# Editing an antibody Fv against a STAS domain protein

## The starting design

The target is a STAS domain-containing protein from Thiomicrospira, and the binder is an antibody Fv. All structures and outcomes here come from computation, with no experimental measurement behind them.

Target sequence: MSISSHVENKTLHLQVIGALTVDIFKEFESAYVQKQLDHIIIDLLQCKHIDSGGLGMLLQMRDRMGQDASNITIKNMSQEIQKTFEVVRFKQLFNMA

Starting design: VH: DVQLQESGPSLVKPSQTLSLTCSVTGDSISSGFWSWIRKFPGNRLEYMGFVYPTGVTLYNPSLKSRISITRDTSKNQYYLDLNSVTTEDTATYYCANNQNGYWGQGTLVTVSA VL: DIVLTQSPATLSVTPGNSVSLSCRASQSVDSLLHWYQQKSHESPRLLIKYATELQSGIPSRFSGSGSGTDFTLSINSVETEDFGMYFCQQTDASPDTFGGGTKLEIK

A model of the two together, with the target as the first chain:
């Protein structure tokens, strides 16, 4: 289970494969920390599951990106993950595509 | 079963800071979402803000310059500070759990000289 | 802010009859619209979440419908314990907002 990422025009394109949990914390953090980024796009097309640790990792990313919802876009969520995000008000914190 | 109880002064003078405590039992405040809502005279409800399990907060923009929501996980309590109050801040203040829709009983705070 | 307009402001009903309460949003809130009841001297009680989902422990005579901008709370065969204030809340956009309420009272 891993992360695929690349930067293009100060935009990080980050794909999560499998589960977004603390098990991938180091890889997830290293994808964006210490980089000059205007925007992050998180693609969850191949993400099957997110737990409370994964939610915390997204919140930490947002805090480090300046706490602006327009800085982070999350796309291709499964119905289960989209419902989770609605429950926790992530539509108010992230741009949902 | 989660229970929430507001506590704090019932009278605050204008220009002072209104400080309230929400004591939570039946769940840890390190999980879930914990908010403050107030009801003005005339039954108008206003969402003030909440705190995530990580300590991150999301405030109503109309209050952002005056509001602080903090927590003490060792006491299982979270707090509201509202600075520079006026008589227009007179309201019943509720703490609530966003996930389950449970609210405390509310505490009336009057702002008066 | 998203404005939620509830109508009517007051609704008088004889117990046993059915009623519908309206909540209209100033822009789409998808299905992120919730209904609360508040009786005198009590805290608000969640009735319906996500427009249509009945909260556990709430009688089945309550139901919700709608999406987008137009939402309805229905109470079939109103009982005397149902009298009080009803509020809608949206959680789609920051800040969360509430409607002005509908008072349900005995006719």
């Amino acid at each position: 289970m891993s992360i695929s990422s690349h930067v293009e025009n100060k935009t990080l394109h980050l794909q999560v494969i499998g589960a977004l949990t603390v098990d991938i914390f180091k890889e997830f953090e290293s994808a964006y920390v210490q980089k000059q980024l205007d925007h992050i796009i998180i693609d969850l097309l191949q993400c099957k599951h997110i737990d409370s640790g994964g939610l915390g990792m997204l919140l930490q990313m947002r805090d480090r990106m300046g706490q602006d919802a327009s800085n982070i876009t999350i796309k291709n969520m499964s119905q289960e993950i989209q419902k989770t995000f609605e429950v926790v008000r992530f539509k108010q914190l992230f741009n949902m595509a | 079963d989660v229970q929430l109880q507001e506590s704090g002064p019932s009278l605050v003078k204008p220009s002072q800071t209104l400080s309230l405590t929400c004591s939570v039992t039946g769940d840890s405040i390190s999980s879930g979402f914990w908010s403050w809502i107030r009801k003005f005279p005339g039954n108008r409800l206003e969402y003030m803000g909440f705190v995530y399990p990580t300590g991150v907060t999301l405030y109503n923009p109309s209050l952002k310059s005056r509001i602080s929501i903090t927590r003490d996980t060792s006491k299982n309590q979270y707090y509201l500070d509202l600075n520079s109050v006026t008589t227009e801040d007179t309201a019943t203040y509720y703490c609530a759990n966003n996930q389950n829709g449970y609210w405390g009983q509310g505490t009336l705070v009057t702002v008066s000289a | 802010d998203i404005v939620l307009t509830q109508s009517p402001a007051t609704l008088s009903v004889t117990p046993g009859n059915s009623v519908s309460l309206s909540c209209r949003a100033s822009q789409s809130v998808d299905s992120l619209l919730h209904w609360y009841q508040q009786k005198s001297h009590e805290s608000p009680r969640l009735l319906i979440k996500y427009a249509t989902e009945l909260q556990s422990g709430i009688p089945s005579r309550f139901s919700g419908s709608g999406s987008g901008t137009d939402f309805t709370l229905s109470i079939n065969s109103v009982e005397t314990e149902d009298f009080g204030m009803y509020f809608c809340q949206q959680t789609d956009a920051s800040p969360d907002t509430f409607g002005g309420g509908t008072k349900l009272e005995i006719k």

Residues are numbered sequentially along each chain, not by an antibody numbering scheme.

The Fv sits on a mostly helical surface. Heavy-chain F33, Y52 and L58 cover a hydrophobic patch formed by target L59, V88, F90 and L93. Target R89, in a loop, lies between the antibody chains, touching heavy-chain F50 and N98 and light-chain T91 and D96. The light chain supplies the salt bridges: D96 to target R89, D30 and D92 to target K91, and E53 to target K83.

Each step edits the parent, meaning the best design so far, and is compared with it.

## Step 1: heavy-chain F50Y + light-chain L32N + Y50E

Heavy-chain F50 rests against target R89, while light-chain L32 and Y50 touch target E86 and K83, respectively. The variant ranks far lower and is dropped. The model cannot place it reliably on the target. All three edits add polarity at packing sites, which may be the cost, but their effects cannot be separated.

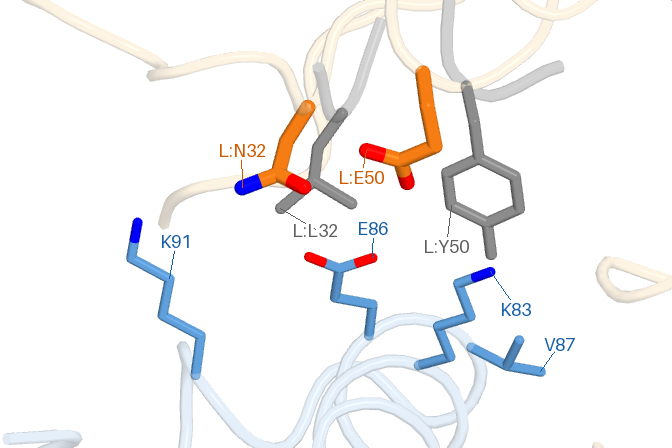
Light-chain Y50E and L32N near target K83, E86, V87 and K91, with old side chains gray, new ones orange and target residues blue. In every panel, a dashed line is a polar contact in that particular model; the text follows the consensus of the predictions, so the two can differ.

## Step 2: heavy-chain Y52K

Y52 lies against target L59, V88, F90 and L93 and hydrogen-bonds to the V88 backbone. Lysine is predicted to destabilize the complex greatly, so tyrosine stays. No dependable binding geometry emerges. A flexible, charged side chain is probably a poor substitute for a ring on this hydrophobic patch.

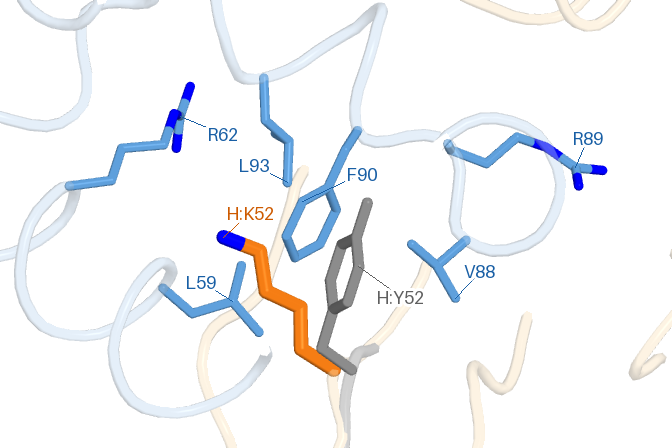
Heavy-chain Y52K, overlaid on the parent's pose, near target L59, V88, F90 and L93.

## Step 3: heavy-chain T54N + light-chain E53S + S94D

Heavy-chain T54 grazes target G56 and L59. Light-chain E53 pairs with target K83, and S94 touches target Q92. The calculation strongly disfavors the combination, which is discarded. Its placement is uncertain, and the lost salt bridge is only one possible cause.

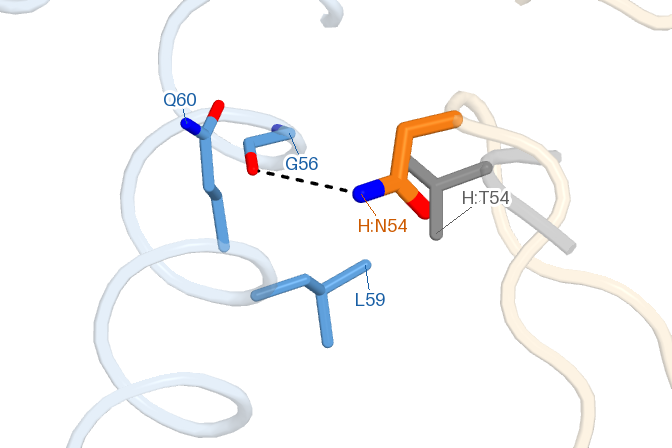
Heavy-chain T54N near target G56, L59 and Q60.

## Step 4: heavy-chain L58Y

L58 makes a hydrophobic contact with target L93. With tyrosine, the Fv is less likely to bind, by the model, and leucine is retained. The new contacts cannot be read with confidence, but the larger ring may fit this spot poorly.

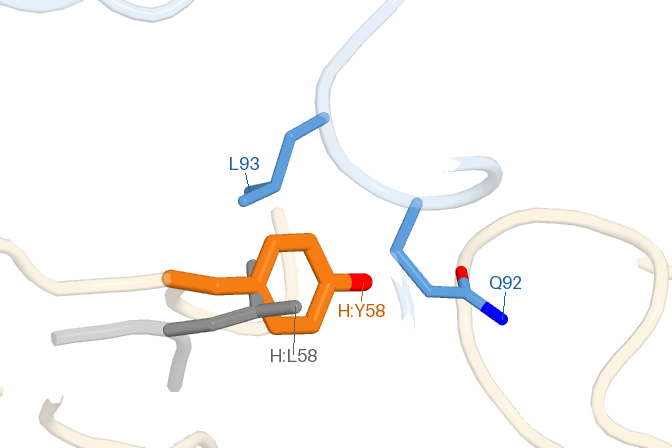
Heavy-chain L58Y near target Q92 and L93.

## Step 5: heavy-chain Y52A + light-chain Y50H + D96Y

Heavy-chain Y52 covers the hydrophobic patch, light-chain Y50 touches target K83, and light-chain D96 bonds to target R89 and Q92. This set is predicted to be highly deleterious and is rejected. No reliable complex is modelled. Losing either the ring at 52 or the charge at 96 could be responsible.

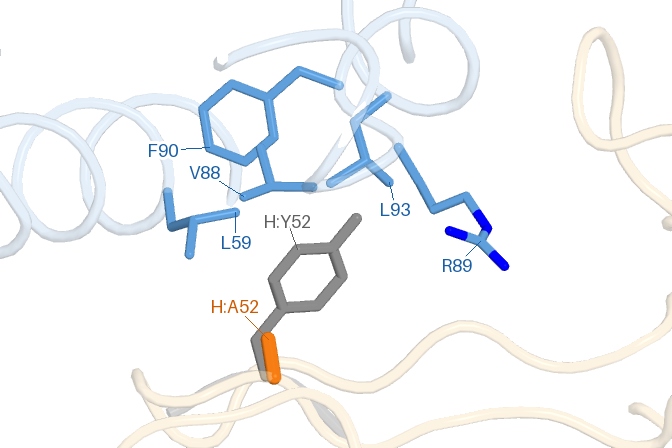
Heavy-chain Y52A, overlaid on the parent's pose, near target L59, V88, F90 and L93.

## Step 6: light-chain T91H

T91 packs against target R89 and makes a backbone hydrogen bond to target Q92. Histidine ranks far lower, leaving the parent unchanged. The docking becomes uncertain, perhaps because the ring needs more room than is available beside R89.

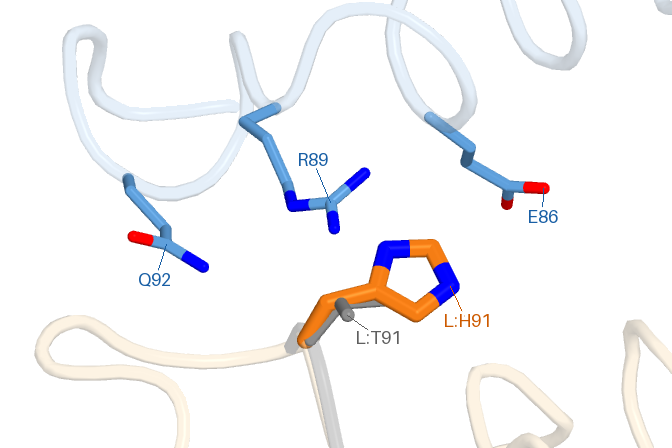
Light-chain T91H, overlaid on the parent's pose, near target E86, R89 and Q92.

## Step 7: light-chain S94I

S94 sits against target Q92. By the model, the isoleucine variant is much less likely to bind, and it is set aside. It has no trustworthy pose, though a bulky, branched side chain could plausibly crowd the glutamine.

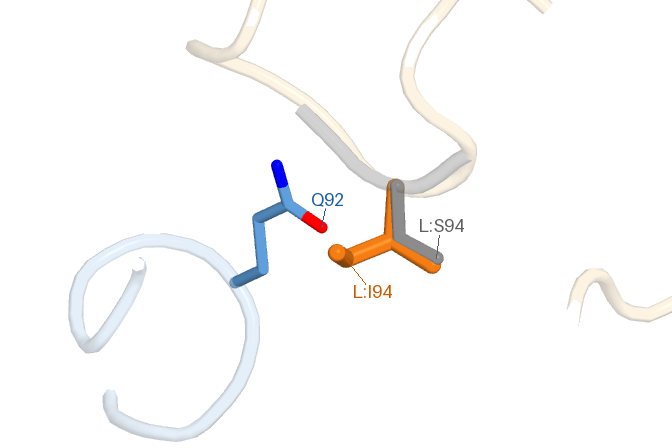
Light-chain S94I, overlaid on the parent's pose, beside target Q92.

## Step 8: heavy-chain G101F

G101, in CDR-H3, has no steady contact with the target. The calculation strongly favors phenylalanine, and this variant becomes the parent.

F101 has no steady target contact either. Elsewhere, heavy-chain Q99 now reaches target V87, and heavy-chain F33 gains packing on target R89 as N98 loses it. The effect is probably indirect: replacing a flexible glycine may restrain or reshape the loop.

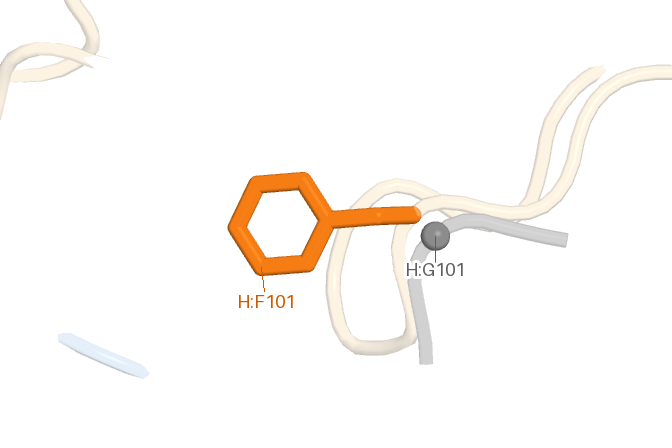
Heavy-chain G101F, with no target residue close enough to be drawn.

## Step 9: heavy-chain F33Y

F33 now touches target V88 and R89. Tyrosine ranks lower and is not kept. It preserves both contacts and adds hydrogen bonds to R89 and the target V87 backbone, so the contacts do not explain the result. Burying a hydroxyl may cost more than those bonds return.

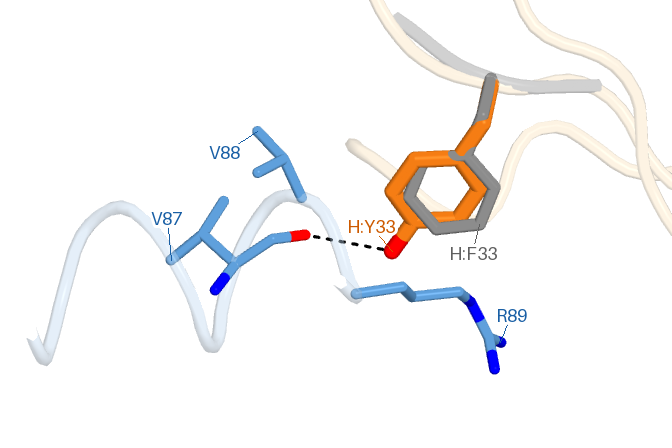
Heavy-chain F33Y near target V87, V88 and R89.

## Step 10: heavy-chain N98S

N98 only brushes target R89 in this parent. Serine is predicted to be beneficial and is carried forward. It touches R89 just as lightly, while light-chain D92 loses packing against target K91. Nothing in these contacts accounts for the gain.

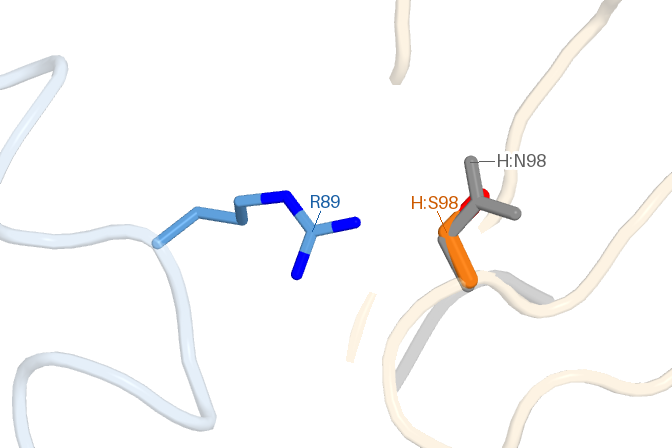
Heavy-chain N98S beside target R89.

## Step 11: heavy-chain Q99V

Q99 leans on target V87. Valine is predicted to destabilize the complex substantially, so glutamine remains.

The V87 contact survives, but neighboring contacts shift. In the heavy chain, F33 loses target R89 and F50 loses target L93, while Y52, L58 and S98 gain contacts. A β-branched residue may distort CDR-H3, even though valine looks like a natural partner for V87.

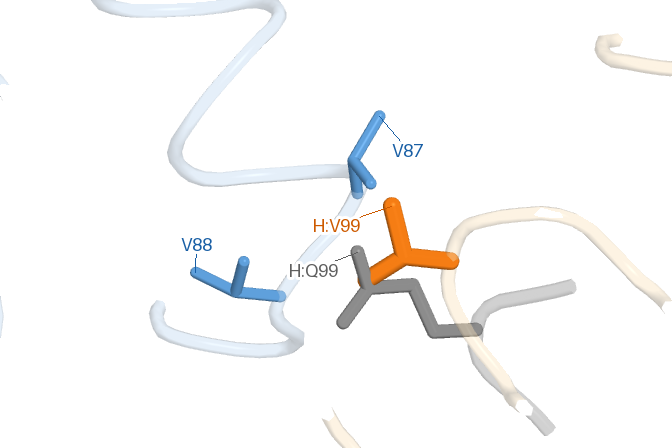
Heavy-chain Q99V near target V87 and V88.

## Step 12: light-chain D96E

D96 forms a salt bridge with target R89 and a hydrogen bond with target Q92. The edit is predicted to be neutral, and the parent stands. Glutamate keeps both bonds and adds packing on both residues, and heavy-chain S98 gains a backbone hydrogen bond to R89. Either acid apparently serves here.

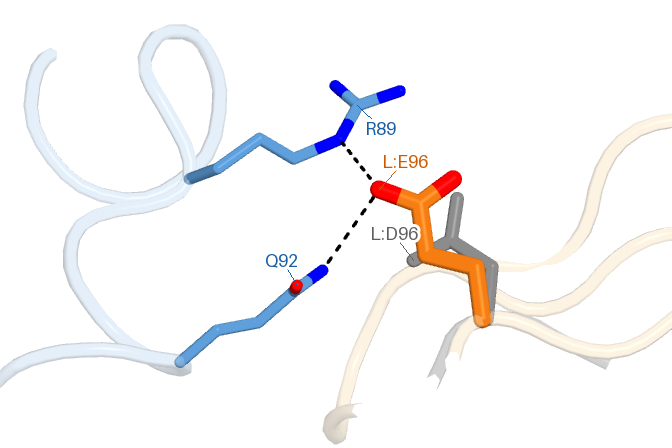
Light-chain D96E near target R89 and Q92.

## Step 13: heavy-chain V56G + S98D + light-chain D96E

Heavy-chain V56 packs against target L59, heavy-chain S98 grazes target R89, and light-chain D96 bonds to R89 and Q92. Together the edits are predicted to stabilize the complex, and all three enter the new parent.

E96 keeps the bonds of D96, while D98 packs against R89 and makes a backbone hydrogen bond to it. G56 only skims target D63 and Q67. The heavy-chain rings also change partners: F33 trades target R89 for L59 and F90, and Y52 gives up F90 and its V88 backbone bond but hydrogen-bonds to target R62.

More negative charge near R89 may help, as may the room left by V56. D96E was neutral alone, which points toward the heavy-chain edits or the combination, but no single edit can take the credit.

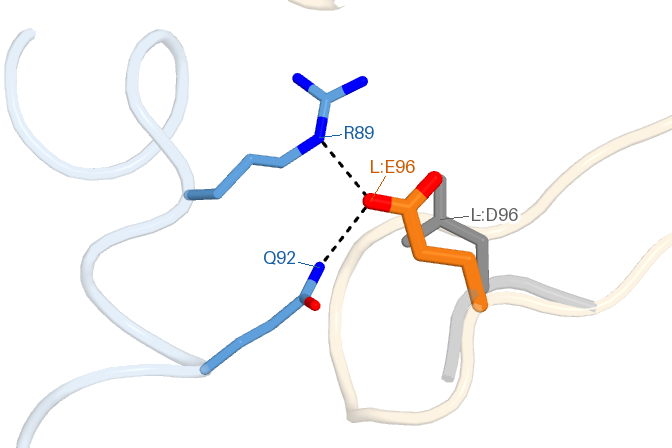
Light-chain D96E, one of this step's edits, near target R89 and Q92.

## Step 14: light-chain S94A

S94 still touches target Q92. Alanine ranks about level with the parent and is not adopted. It keeps the contact, suggesting that the hydroxyl is dispensable. Read alongside S94I, this implies that small size matters more than polarity here.

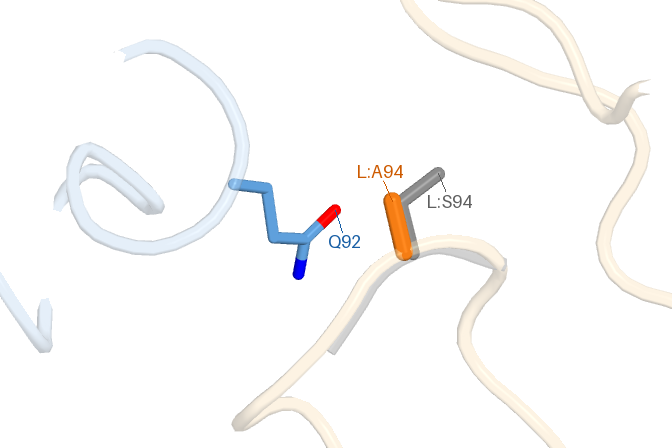
Light-chain S94A beside target Q92.

## Step 15: light-chain E96V

E96 pairs with target R89 and hydrogen-bonds to target Q92. Valine makes the Fv far less likely to bind, by the model, and is rejected.

V96 loses R89 and hardly reaches Q92. Heavy-chain F50 also loses R89, and heavy-chain F33 loses target L59. New contacts to target Q92 and K83 do not compensate. The likely reason is that the arginine between the chains needs an acidic partner.

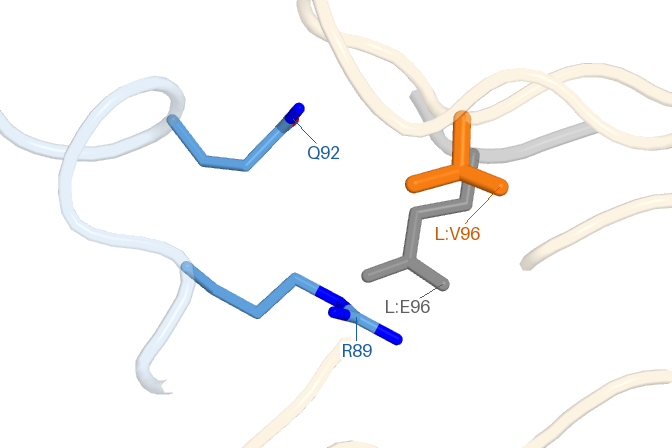
Light-chain E96V near target R89 and Q92.

## Step 16: heavy-chain T57H

T57 makes only glancing contact with target R62 and Q67. The calculation shows no clear preference, so threonine stays. H57 makes a backbone hydrogen bond to R62, but the side chain at this position seems to matter little.

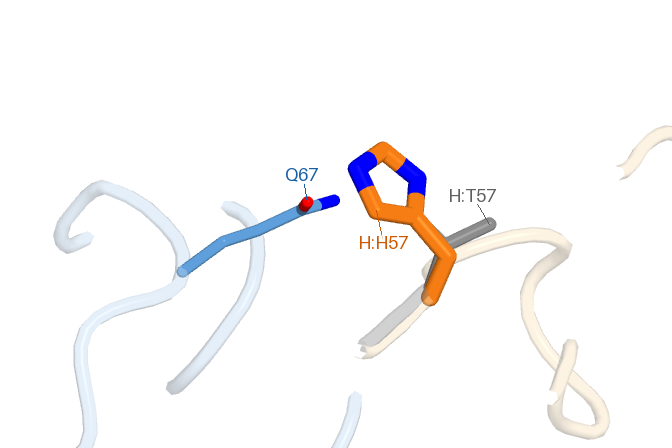
Heavy-chain T57H near target Q67.

## Step 17: heavy-chain D98H

D98 lies against target R89 and makes a backbone hydrogen bond to it. Histidine is strongly disfavored by the calculation and is discarded.

H98 keeps these contacts and even adds a hydrogen bond to R89. However, heavy-chain F33, F50 and Q99 lose their packing on target L59, R89 and V87, respectively. The ring's bulk probably disturbs the surrounding fit, and the lost charge may contribute.

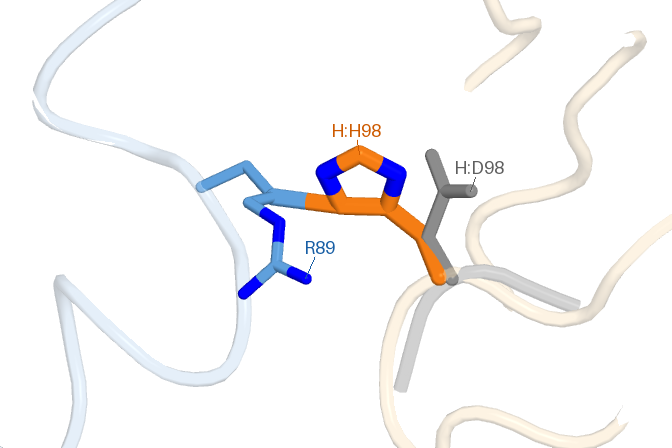
Heavy-chain D98H beside target R89.

## Step 18: heavy-chain T57G + D98N + light-chain L32D

Heavy-chain T57 brushes target R62 and Q67, heavy-chain D98 contacts target R89, and light-chain L32 packs against target E86. The combination is predicted to be neutral and does not replace the parent.

G57 makes a backbone hydrogen bond to R62. N98 preserves the R89 contacts, hinting that charge at 98 is not essential. D32 forms a salt bridge with target K91 but sits near the like charge of E86. Light-chain Y50 also gains E86, and E53 pairs with target K83. Gains and losses may cancel.

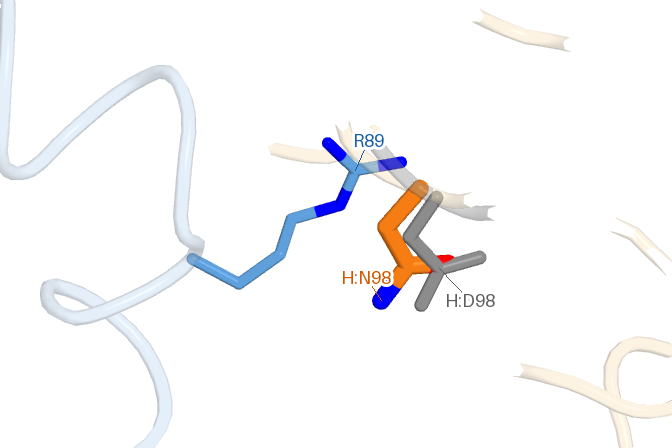
Heavy-chain D98N beside target R89.

## The final design

The best design comes from step 13 and ranks far higher than the start, with a confidently predicted interface. It carries heavy-chain V56G + N98D + G101F and light-chain D96E.

Final design: VH: DVQLQESGPSLVKPSQTLSLTCSVTGDSISSGFWSWIRKFPGNRLEYMGFVYPTGGTLYNPSLKSRISITRDTSKNQYYLDLNSVTTEDTATYYCANDQNFYWGQGTLVTVSA VL: DIVLTQSPATLSVTPGNSVSLSCRASQSVDSLLHWYQQKSHESPRLLIKYATELQSGIPSRFSGSGSGTDFTLSINSVETEDFGMYFCQQTDASPETFGGGTKLEIK

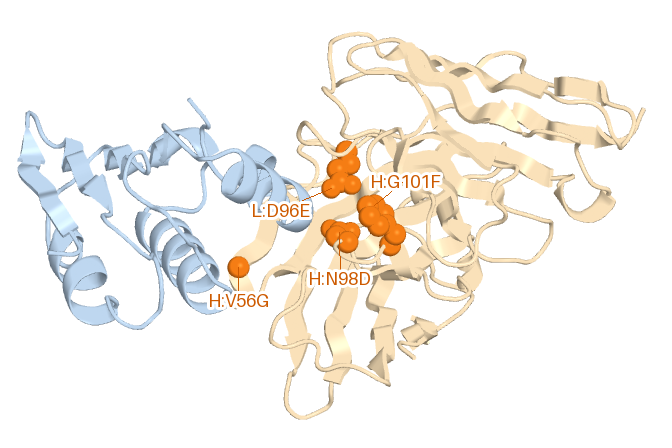
The final complex, with the target pale blue, the binder pale orange and side chains that differ from the start as orange spheres.

## What this target wants from a binder

The predictions favor an acid facing target R89, either aspartate or glutamate at light-chain 96. Around that arginine they favor compact residues, such as light-chain T91 and heavy-chain D98, over histidine. Light-chain D30 and D92 pair with target K91, although neither is tested by an edit. Beside target Q92, light-chain 94 is best kept small, as serine or alanine.

The hydrophobic patch of target L59, V88, F90 and L93 is matched by heavy-chain F33, F50, Y52 and L58, with Y52 also hydrogen-bonding to target R62 and D63. Here the predictions argue against lysine at 52 and tyrosine at 33 or 58. In CDR-H3 they favor glutamine over valine at 99, and phenylalanine over glycine at 101 despite its lack of steady target contact.

The predictions thus discourage removing the acid at light-chain 96, adding bulk beside target R89 or Q92, and counting on extra hydrogen bonds alone to improve the fit.